# An antibody Fv against a Flavobacteriales helix-turn-helix protein

How does an antibody grip a surface where flexible, charged lysines crowd around hydrophobic side chains and loop backbone? That is the problem posed by this site on a helix-turn-helix domain-containing protein from Flavobacteriales.

Target sequence: MPKKIQIVINEDLDFLEKLLAKTSGSLKKDRVKTLILIKKGKYVYYSDIAKKLGRTEKTVRVWVQDYLKKGISEMLCVRSGGNNTNTI

Starting Fv: VH: QVQLLQSGAELVRPGASVTLSCKASGYTFSDYRMHWVKQTPVRGLDWIGAFFLLQGQRASNQKVKGRAILTADKSSSTAYMELRSLTSEDSAVYYCTRSSPDASFDVWGTGTTVTVSS VL: DVLMTQTPLSLPVSLGGQASISCRSSQSLVEFDGENDLEWYLQKPGQSPKLLIYKASNRASGVPDRFSGSGSGTDFTLKISRVETEDLGVYYCFQDLYKQLTFGGGTKLEIK

A model of the two together, with the target as the first chain:
């Protein structure tokens, strides 16, 4: 059974879209896009998000768990100097 | 068979409130999002808002500014929309419609006519 | 808000003829995967609206192939070949890419 999206994104859509615009690196961008797609609420399944981003469902679910556990700053591993490291 | 059956016509006074209902059958009610759409001859279809049953979250058209209160009762598979502080501009047909998993309005309710008259 | 402009407002057509309805959005409807989040709905007289086309060009289940959607970005078209009496009604375009979901103003298809 595909996993249904039941979580709530706390940040406003406007904030997330501005964050996307200033985020560099395809992995970090895709993490922010994941939050945007969930915030919009139009898709029921994580697999739909994964398809939109060209990622696996497992990857998308891991990013969401990072968000829920660590918050948005830690999920993106924001650093001075703009290092785009994938920490998963 | 998937159906959305809406409550009957309402005749109400300006300034009053009305609650419209939308009874779902033939599918797992909580798995889908419910939207409400207003229809007038002049403006056509206008989206009012949505209730995301899995998340318990709401989205709404900024033009209604909190006058539309969306709720749902899972035990009766019924969605509700309360419209407050009615004016003649609220006279319309109101539809509930569910959003499919891929975000299309695939099933529409029968519609409820609301007439606001003094 | 994204404005959805439909033309024409009223479209008289002969039975068996062809109809073409335009929908223009004030902003691009292209999602992250390059698909267009544009839908078409038909409301026949006395009935609720029904989905015809999703993602700009895909026919919903049960929709005859004489209905076709096309376009991208901000400009979209619905074409109806060999118009039948059951096609009469009001056609609406719709976007759900942005926070405020919006319909076009509608196009009434009627027989000459």

All structures and binding changes here come from computation, with no measurement to confirm them. Numbering runs sequentially along each chain. Each variant is built on the incumbent, the best design so far, and compared with it.

## Around the target's lysines and helical face

The first variant pairs heavy-chain p.Pro101Phe with light-chain p.Glu31Gln. The proline rests on target Val44 and Tyr45, while the glutamate salt-bridges target Lys42 and touches Lys52. Against the incumbent, the variant loses heavily on predicted affinity. No reliable pose emerges, so added bulk and lost charge are both only suspects.

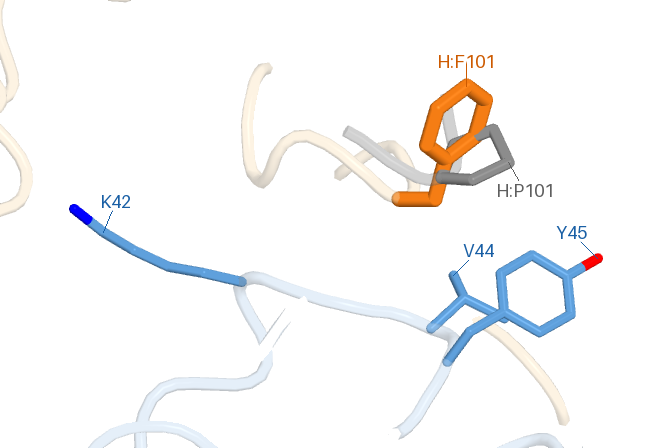
Heavy-chain p.Pro101Phe near target Lys42, Val44 and Tyr45, with the old side chain gray, the new one orange and target residues blue. The close-ups each come from a single predicted structure, whose polar contacts are dashed; the discussion ignores those that don't recur across predictions.

Light-chain p.Asp37Tyr and p.Leu97Gly replace a salt-bridge partner of target Lys42 and a residue whose backbone hydrogen-bonds to target Lys40. The change seems to hurt predicted binding badly. The complex is uncertain; removing an acid or loosening the loop with glycine could be responsible.

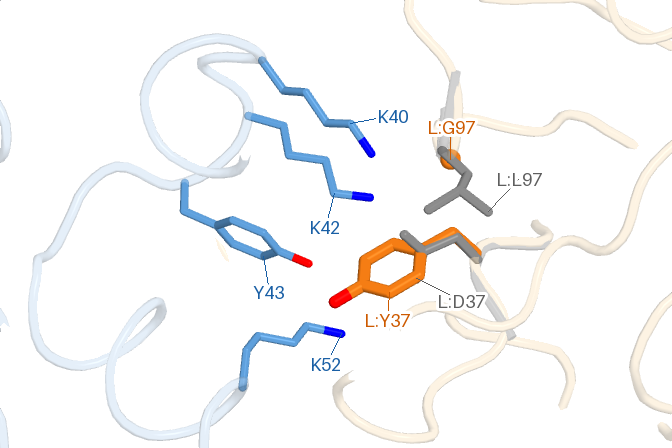
Light-chain p.Asp37Tyr and p.Leu97Gly, overlaid on the earlier pose, with target Lys40, Lys42, Tyr43 and Lys52.

Heavy-chain p.Ser100Val alters a residue that grazes target Lys42. Light-chain p.Phe32His alters the ring lying against target Leu20, Lys33, Leu37 and Leu53. Predicted outcome: a binder likely far looser than the incumbent. Its placement is unresolved, but histidine may be too polar for this leucine-rich patch.

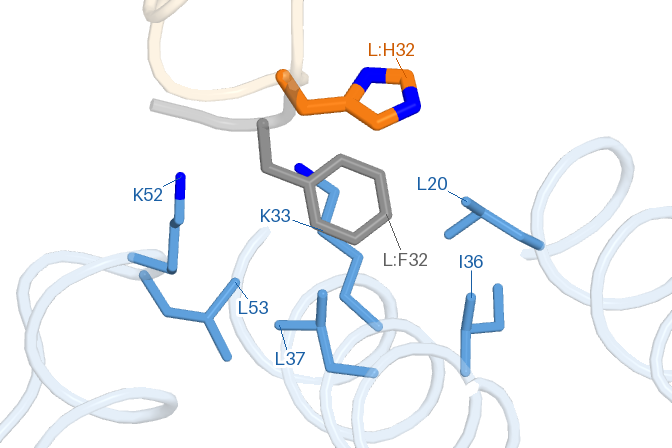
Light-chain p.Phe32His, overlaid on the earlier pose, among target Leu20, Lys33, Ile36, Leu37, Lys52 and Leu53.

Light-chain p.Glu31Met and p.Phe32Val replace the glutamate bridging target Lys42 and that same ring. The variant loses by a wide margin on modelled affinity, with no dependable pose. Valine may be too short to cover the patch, though a salt bridge is also sacrificed.

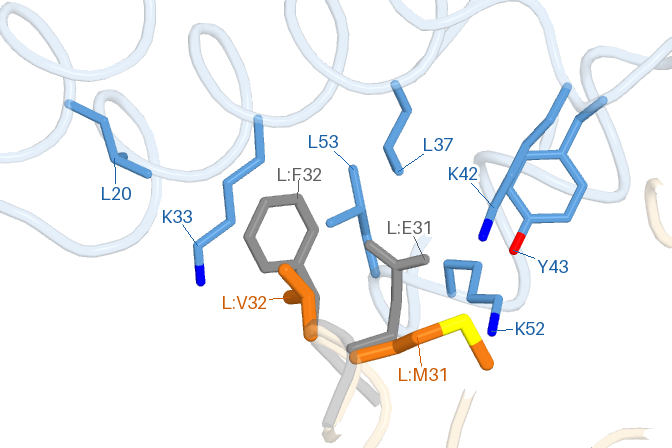
Light-chain p.Phe32Val and p.Glu31Met, overlaid on the earlier pose, near target Leu20, Leu37, Lys42 and Lys52.

Light-chain p.Phe32Leu again replaces the ring, alongside light-chain p.Glu35Lys at a salt bridge to target Lys52. The change appears to hurt greatly in the prediction. Docking is inconclusive, although a lysine facing another lysine would plausibly be repelled.

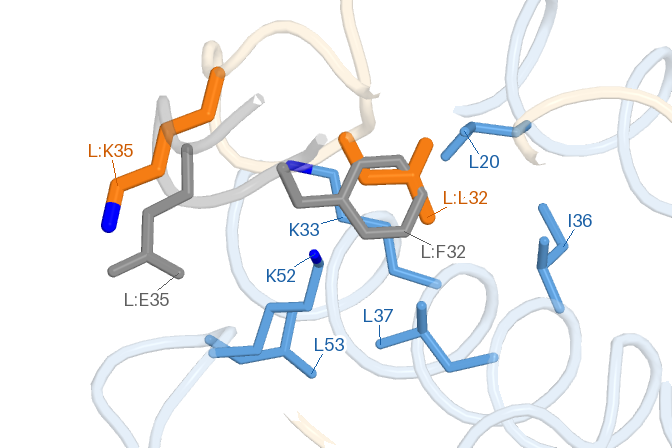
Light-chain p.Phe32Leu and p.Glu35Lys near target Leu20, Lys33, Leu37, Lys52 and Leu53.

Light-chain p.Phe32Leu now accompanies heavy-chain p.Phe52Tyr, whose original ring lies on target Gly41. This binder is predicted to be far looser than the incumbent and again lacks a credible pose. Every replacement of light-chain Phe32 fares poorly, suggesting that the patch favors a broad nonpolar ring, though none is tested alone.

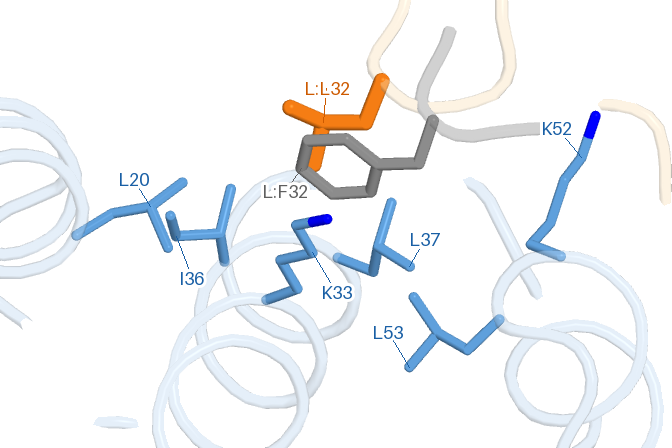
Light-chain p.Phe32Leu among target Leu20, Lys33, Ile36, Leu37, Lys52 and Leu53.

## The target's loop backbone and its neighbors

Heavy-chain p.Phe52Ile revisits the contact with target Gly41. With it comes heavy-chain p.Gln55Arg, where glutamine hydrogen-bonds to target Ile5's backbone and touches Gln6. The variant wins on predicted affinity and becomes the incumbent. Isoleucine still covers Gly41, while arginine packs against Ile5 and Gln6 and bonds to the backbone of target Ile38 and Tyr43. Heavy-chain Gln57 also trades target Val8 for a backbone bond with Lys39. Arginine's reach and multiple hydrogen-bond donors may explain the gain, but either swap could contribute.

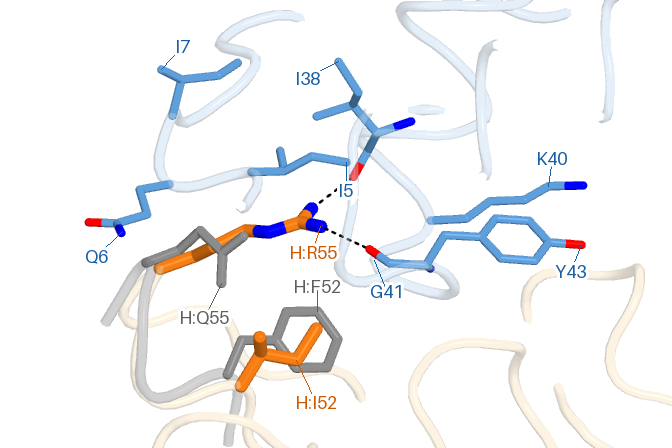
Heavy-chain p.Gln55Arg and p.Phe52Ile near target Ile5, Gln6, Ile38, Gly41 and Tyr43.

Heavy-chain p.Ala103Ile enlarges a residue touching target Lys42, and light-chain p.Leu97Lys changes the one backbone-bonded to target Lys40. The change seems to hurt computed binding. The backbone bond survives, but isoleucine finds no steady contact. Heavy-chain Pro101 leaves target Val44 and Tyr45, and light-chain Glu31 exchanges Lys42 for Lys40. Extra bulk may displace the heavy-chain loop, or the added positive charge may be unwelcome.

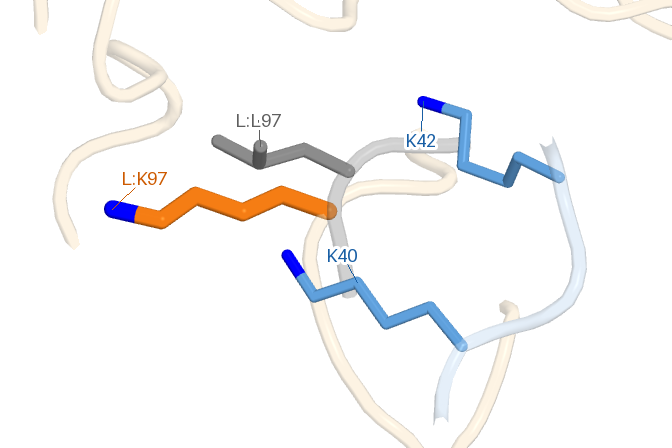
Light-chain p.Leu97Lys beside target Lys40 and Lys42.

Heavy-chain p.Arg33His replaces an arginine that bonds to target Gly41's backbone and touches Lys42. Light-chain p.Lys55Asp reverses a positive charge near target Lys52. Predicted outcome: a binder likely looser than the incumbent. Histidine keeps those contacts and adds target Val44, but the aspartate finds no stable partner and light-chain Glu35 loses its bridge to Lys52. That loss may outweigh any relief from repulsion.

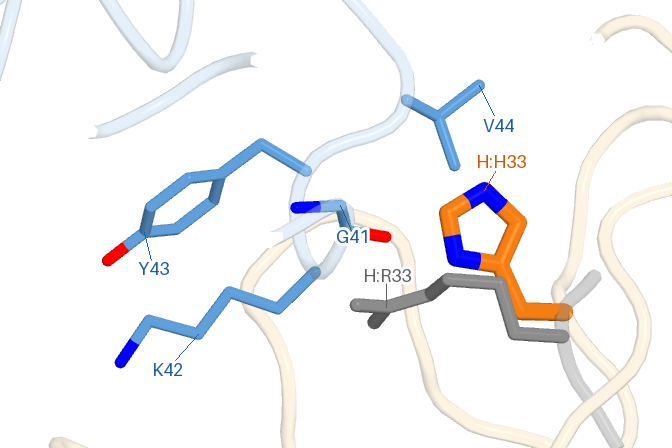
Heavy-chain p.Arg33His with target Gly41, Lys42, Tyr43 and Val44.

Heavy-chain p.Arg55Lys replaces the arginine bonded to target Ile38 and Tyr43, while light-chain p.Leu97Val revisits the backbone link to target Lys40. The variant loses heavily on expected affinity, and its pose is unreliable. Lysine keeps the charge but may not reproduce arginine's spread of hydrogen bonds; valine could also be at fault.

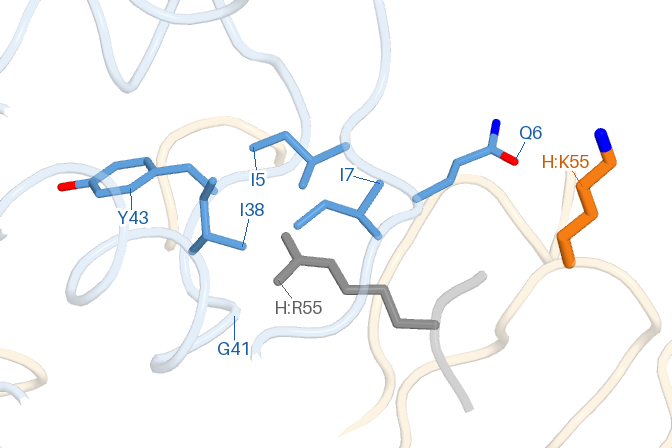
Heavy-chain p.Arg55Lys, overlaid on the earlier pose, near target Ile5, Gln6, Ile38 and Tyr43.

Heavy-chain p.Ile52Leu reshapes the contact with target Gly41. Light-chain p.Glu31Val removes a glutamate now bridging target Lys42 and Lys52 and hydrogen-bonding to Tyr43. The change seems to hurt predicted binding severely. With no trustworthy complex, altered shape and lost polar contacts cannot be separated.

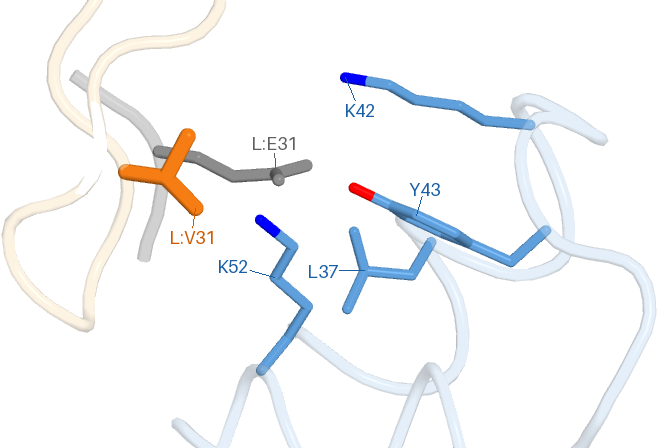
Light-chain p.Glu31Val, overlaid on the earlier pose, with target Leu37, Lys42, Tyr43 and Lys52.

## The rim near target Leu13 and the central loops

Light-chain p.Tyr98Thr changes a residue without lasting target contact, and light-chain p.Lys99Asp changes one resting on target Leu13. The binder is predicted to be tighter and takes over as incumbent. Threonine also lacks a steady partner, aspartate keeps the Leu13 contact, and light-chain Glu31 gains a bridge to target Lys40. The local contacts explain little, though a more negative binder may suit this lysine-rich target.

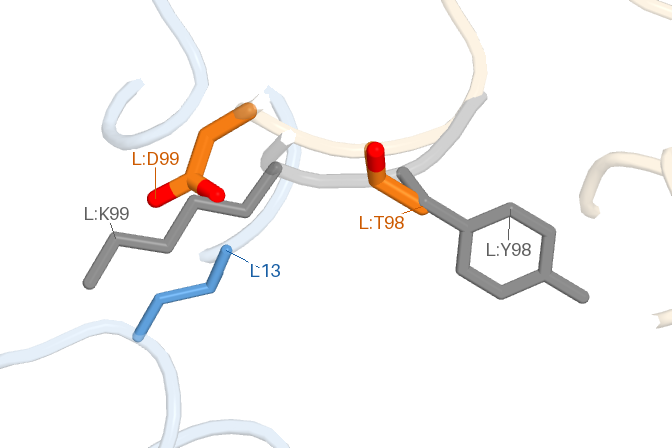
Light-chain p.Lys99Asp and p.Tyr98Thr beside target Leu13.

Heavy-chain p.Ser100Glu and p.Pro101Met replace the serine skimming target Lys42 and the proline on target Val44 and Tyr45. The variant loses on modelled affinity. Glutamate stays unpaired, and methionine touches target Tyr45 and Asp48. Heavy-chain Arg33 loses its bond to target Gly41, and heavy-chain Ala103 leaves Lys42. Proline's rigidity may help position this loop.

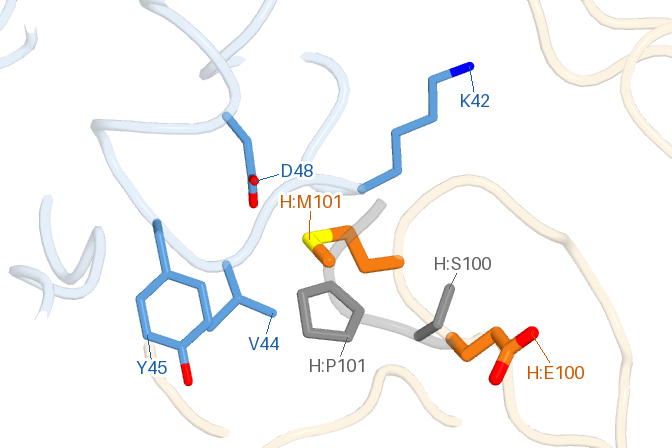
Heavy-chain p.Pro101Met and p.Ser100Glu near target Lys42, Val44, Tyr45 and Asp48.

Heavy-chain p.Gln57Asp alters a residue brushing target Lys39. Light-chain p.Glu31Met removes the glutamate now bridging target Lys40 and touching Lys52. The change seems to help predicted binding, making this the incumbent. The pose shifts: methionine lies against Lys40, and aspartate only grazes target Val8. Heavy-chain Asp31 packs on target Lys4 and Val44, heavy-chain Tyr32 joins it on Val44, and heavy-chain Arg33 largely releases Gly41 and Lys42. The gain may come from this repacking. Since methionine is tolerated here, its earlier pairing probably suffered from losing light-chain Phe32, although the background differs.

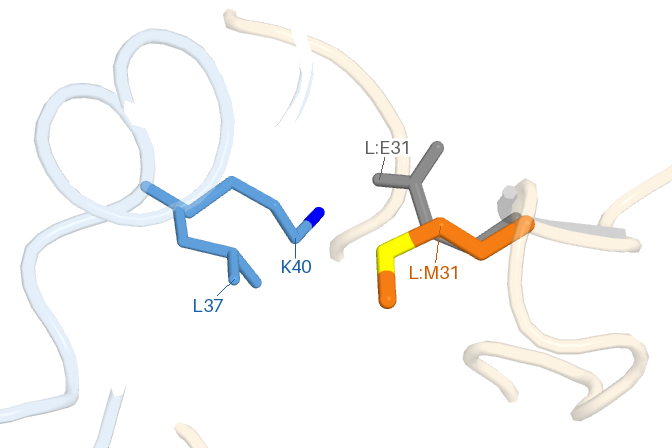
Light-chain p.Glu31Met with target Leu37 and Lys40, the old binder overlaid on the new pose.

Heavy-chain p.Arg33Trp replaces an arginine now only skimming target Lys39 through Gly41. Light-chain p.Asp99Asn neutralizes an aspartate that sits near target Asp12 and both packs on Leu13 and bonds to its backbone. Predicted outcome: a binder likely far looser than the incumbent. Tryptophan packs on Gly41 and bonds to its backbone, but heavy-chain Ile52 loses that residue. Asparagine keeps only the Leu13 packing, and light-chain Glu39 loses a bridge to target Lys42. Crowding, lost charge or both may be responsible.

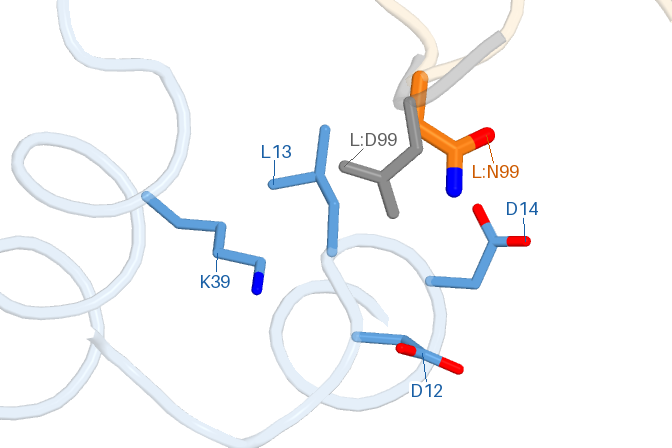
Light-chain p.Asp99Asn near target Asp12, Leu13, Asp14 and Lys39.

## The target's N-terminal segment and the rim

Heavy-chain p.Leu54Thr replaces a leucine on target Lys4 and Gln6. Heavy-chain p.Arg55Thr replaces the arginine now bonded to the backbone of target Ile5, Ile38 and Tyr43. The variant loses heavily on predicted affinity. Both threonines touch Gln6, and the second reaches target Ile7 and Val8, but the arginine's bonds disappear. Packing on target Lys4, Gly41 and Tyr43 also recedes. Threonine is probably too short to tie these segments together.

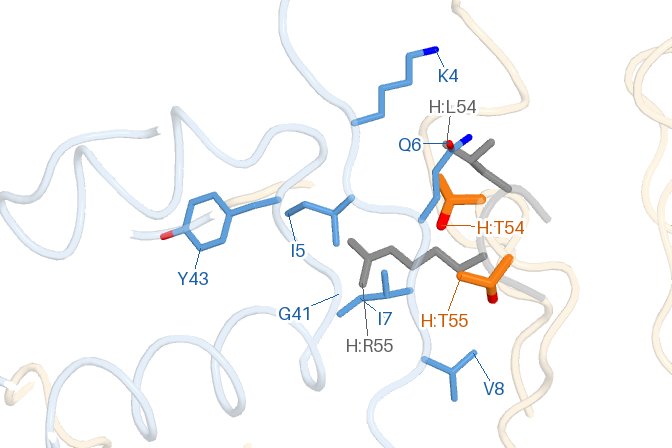
Heavy-chain p.Arg55Thr and p.Leu54Thr near target Lys4, Ile5, Gln6, Ile7, Val8 and Tyr43.

Heavy-chain p.Thr28Ile and light-chain p.Thr98Ala alter residues in glancing contact with target Lys4 and Leu13, respectively. The change seems to do essentially nothing to predicted binding, so the incumbent stays. Both positions remain peripheral, which may explain the tie, and new contacts elsewhere with target Asp12, Asp14 and Lys39 bring no evident benefit.

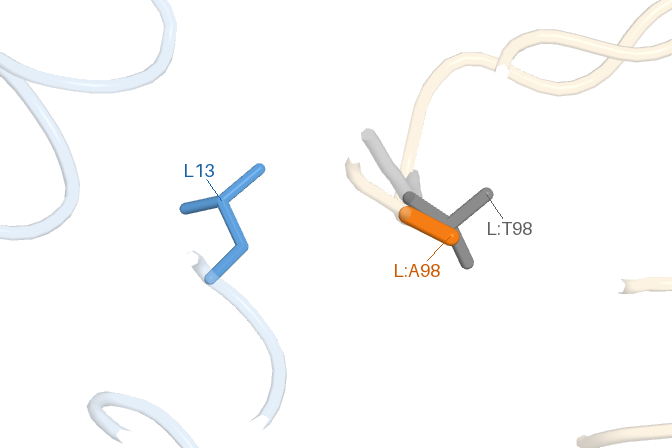
Light-chain p.Thr98Ala beside target Leu13.

## What the target favors

The best design carries heavy-chain p.Phe52Ile, p.Gln55Arg and p.Gln57Asp, plus light-chain p.Glu31Met, p.Tyr98Thr and p.Lys99Asp. It is predicted to bind far better than the start, with a confidently modelled interface.

Final Fv: VH: QVQLLQSGAELVRPGASVTLSCKASGYTFSDYRMHWVKQTPVRGLDWIGAFILLRGDRASNQKVKGRAILTADKSSSTAYMELRSLTSEDSAVYYCTRSSPDASFDVWGTGTTVTVSS VL: DVLMTQTPLSLPVSLGGQASISCRSSQSLVMFDGENDLEWYLQKPGQSPKLLIYKASNRASGVPDRFSGSGSGTDFTLKISRVETEDLGVYYCFQDLTDQLTFGGGTKLEIK

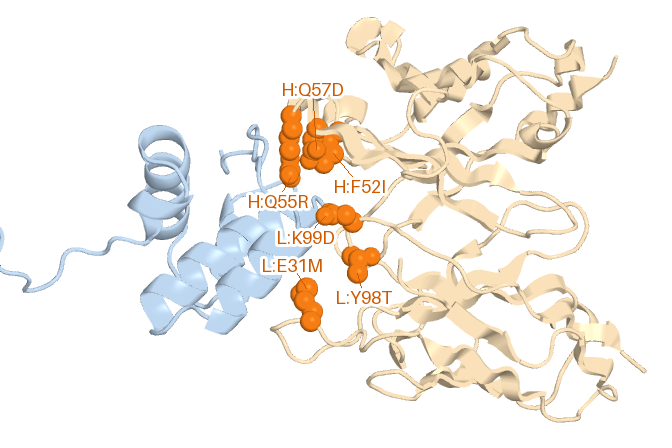
The whole final complex, with the target pale blue, the binder pale orange and side chains that differ from the start as orange spheres.

The predictions favor a broad nonpolar ring at light-chain position 32, against target Leu20, Lys33, Ile36 and Leu37. They also favor arginine at heavy-chain position 55, bonding to the backbone of target Ile5, Ile38 and Tyr43. Heavy-chain Ile52, Leu54 and Pro101 supply nonpolar packing on the target's loops, with heavy-chain Tyr32 covering Val44.

Acids meet the target's lysines: heavy-chain Asp31 pairs with Lys4, while light-chain Asp33 pairs with Lys52, Asp37 with Lys40, and Glu39 and Asp96 with Lys42. Light-chain position 31 can instead offer methionine to Lys40's hydrocarbon stem, and light-chain Asp99 holds target Leu13.

Since all swaps come in pairs, the cautions are inferences. The predictions disfavor replacing light-chain Phe32 or heavy-chain Arg55, enlarging heavy-chain positions 100, 101 and 103, and adding lysines to the light-chain loops that face this already positive site.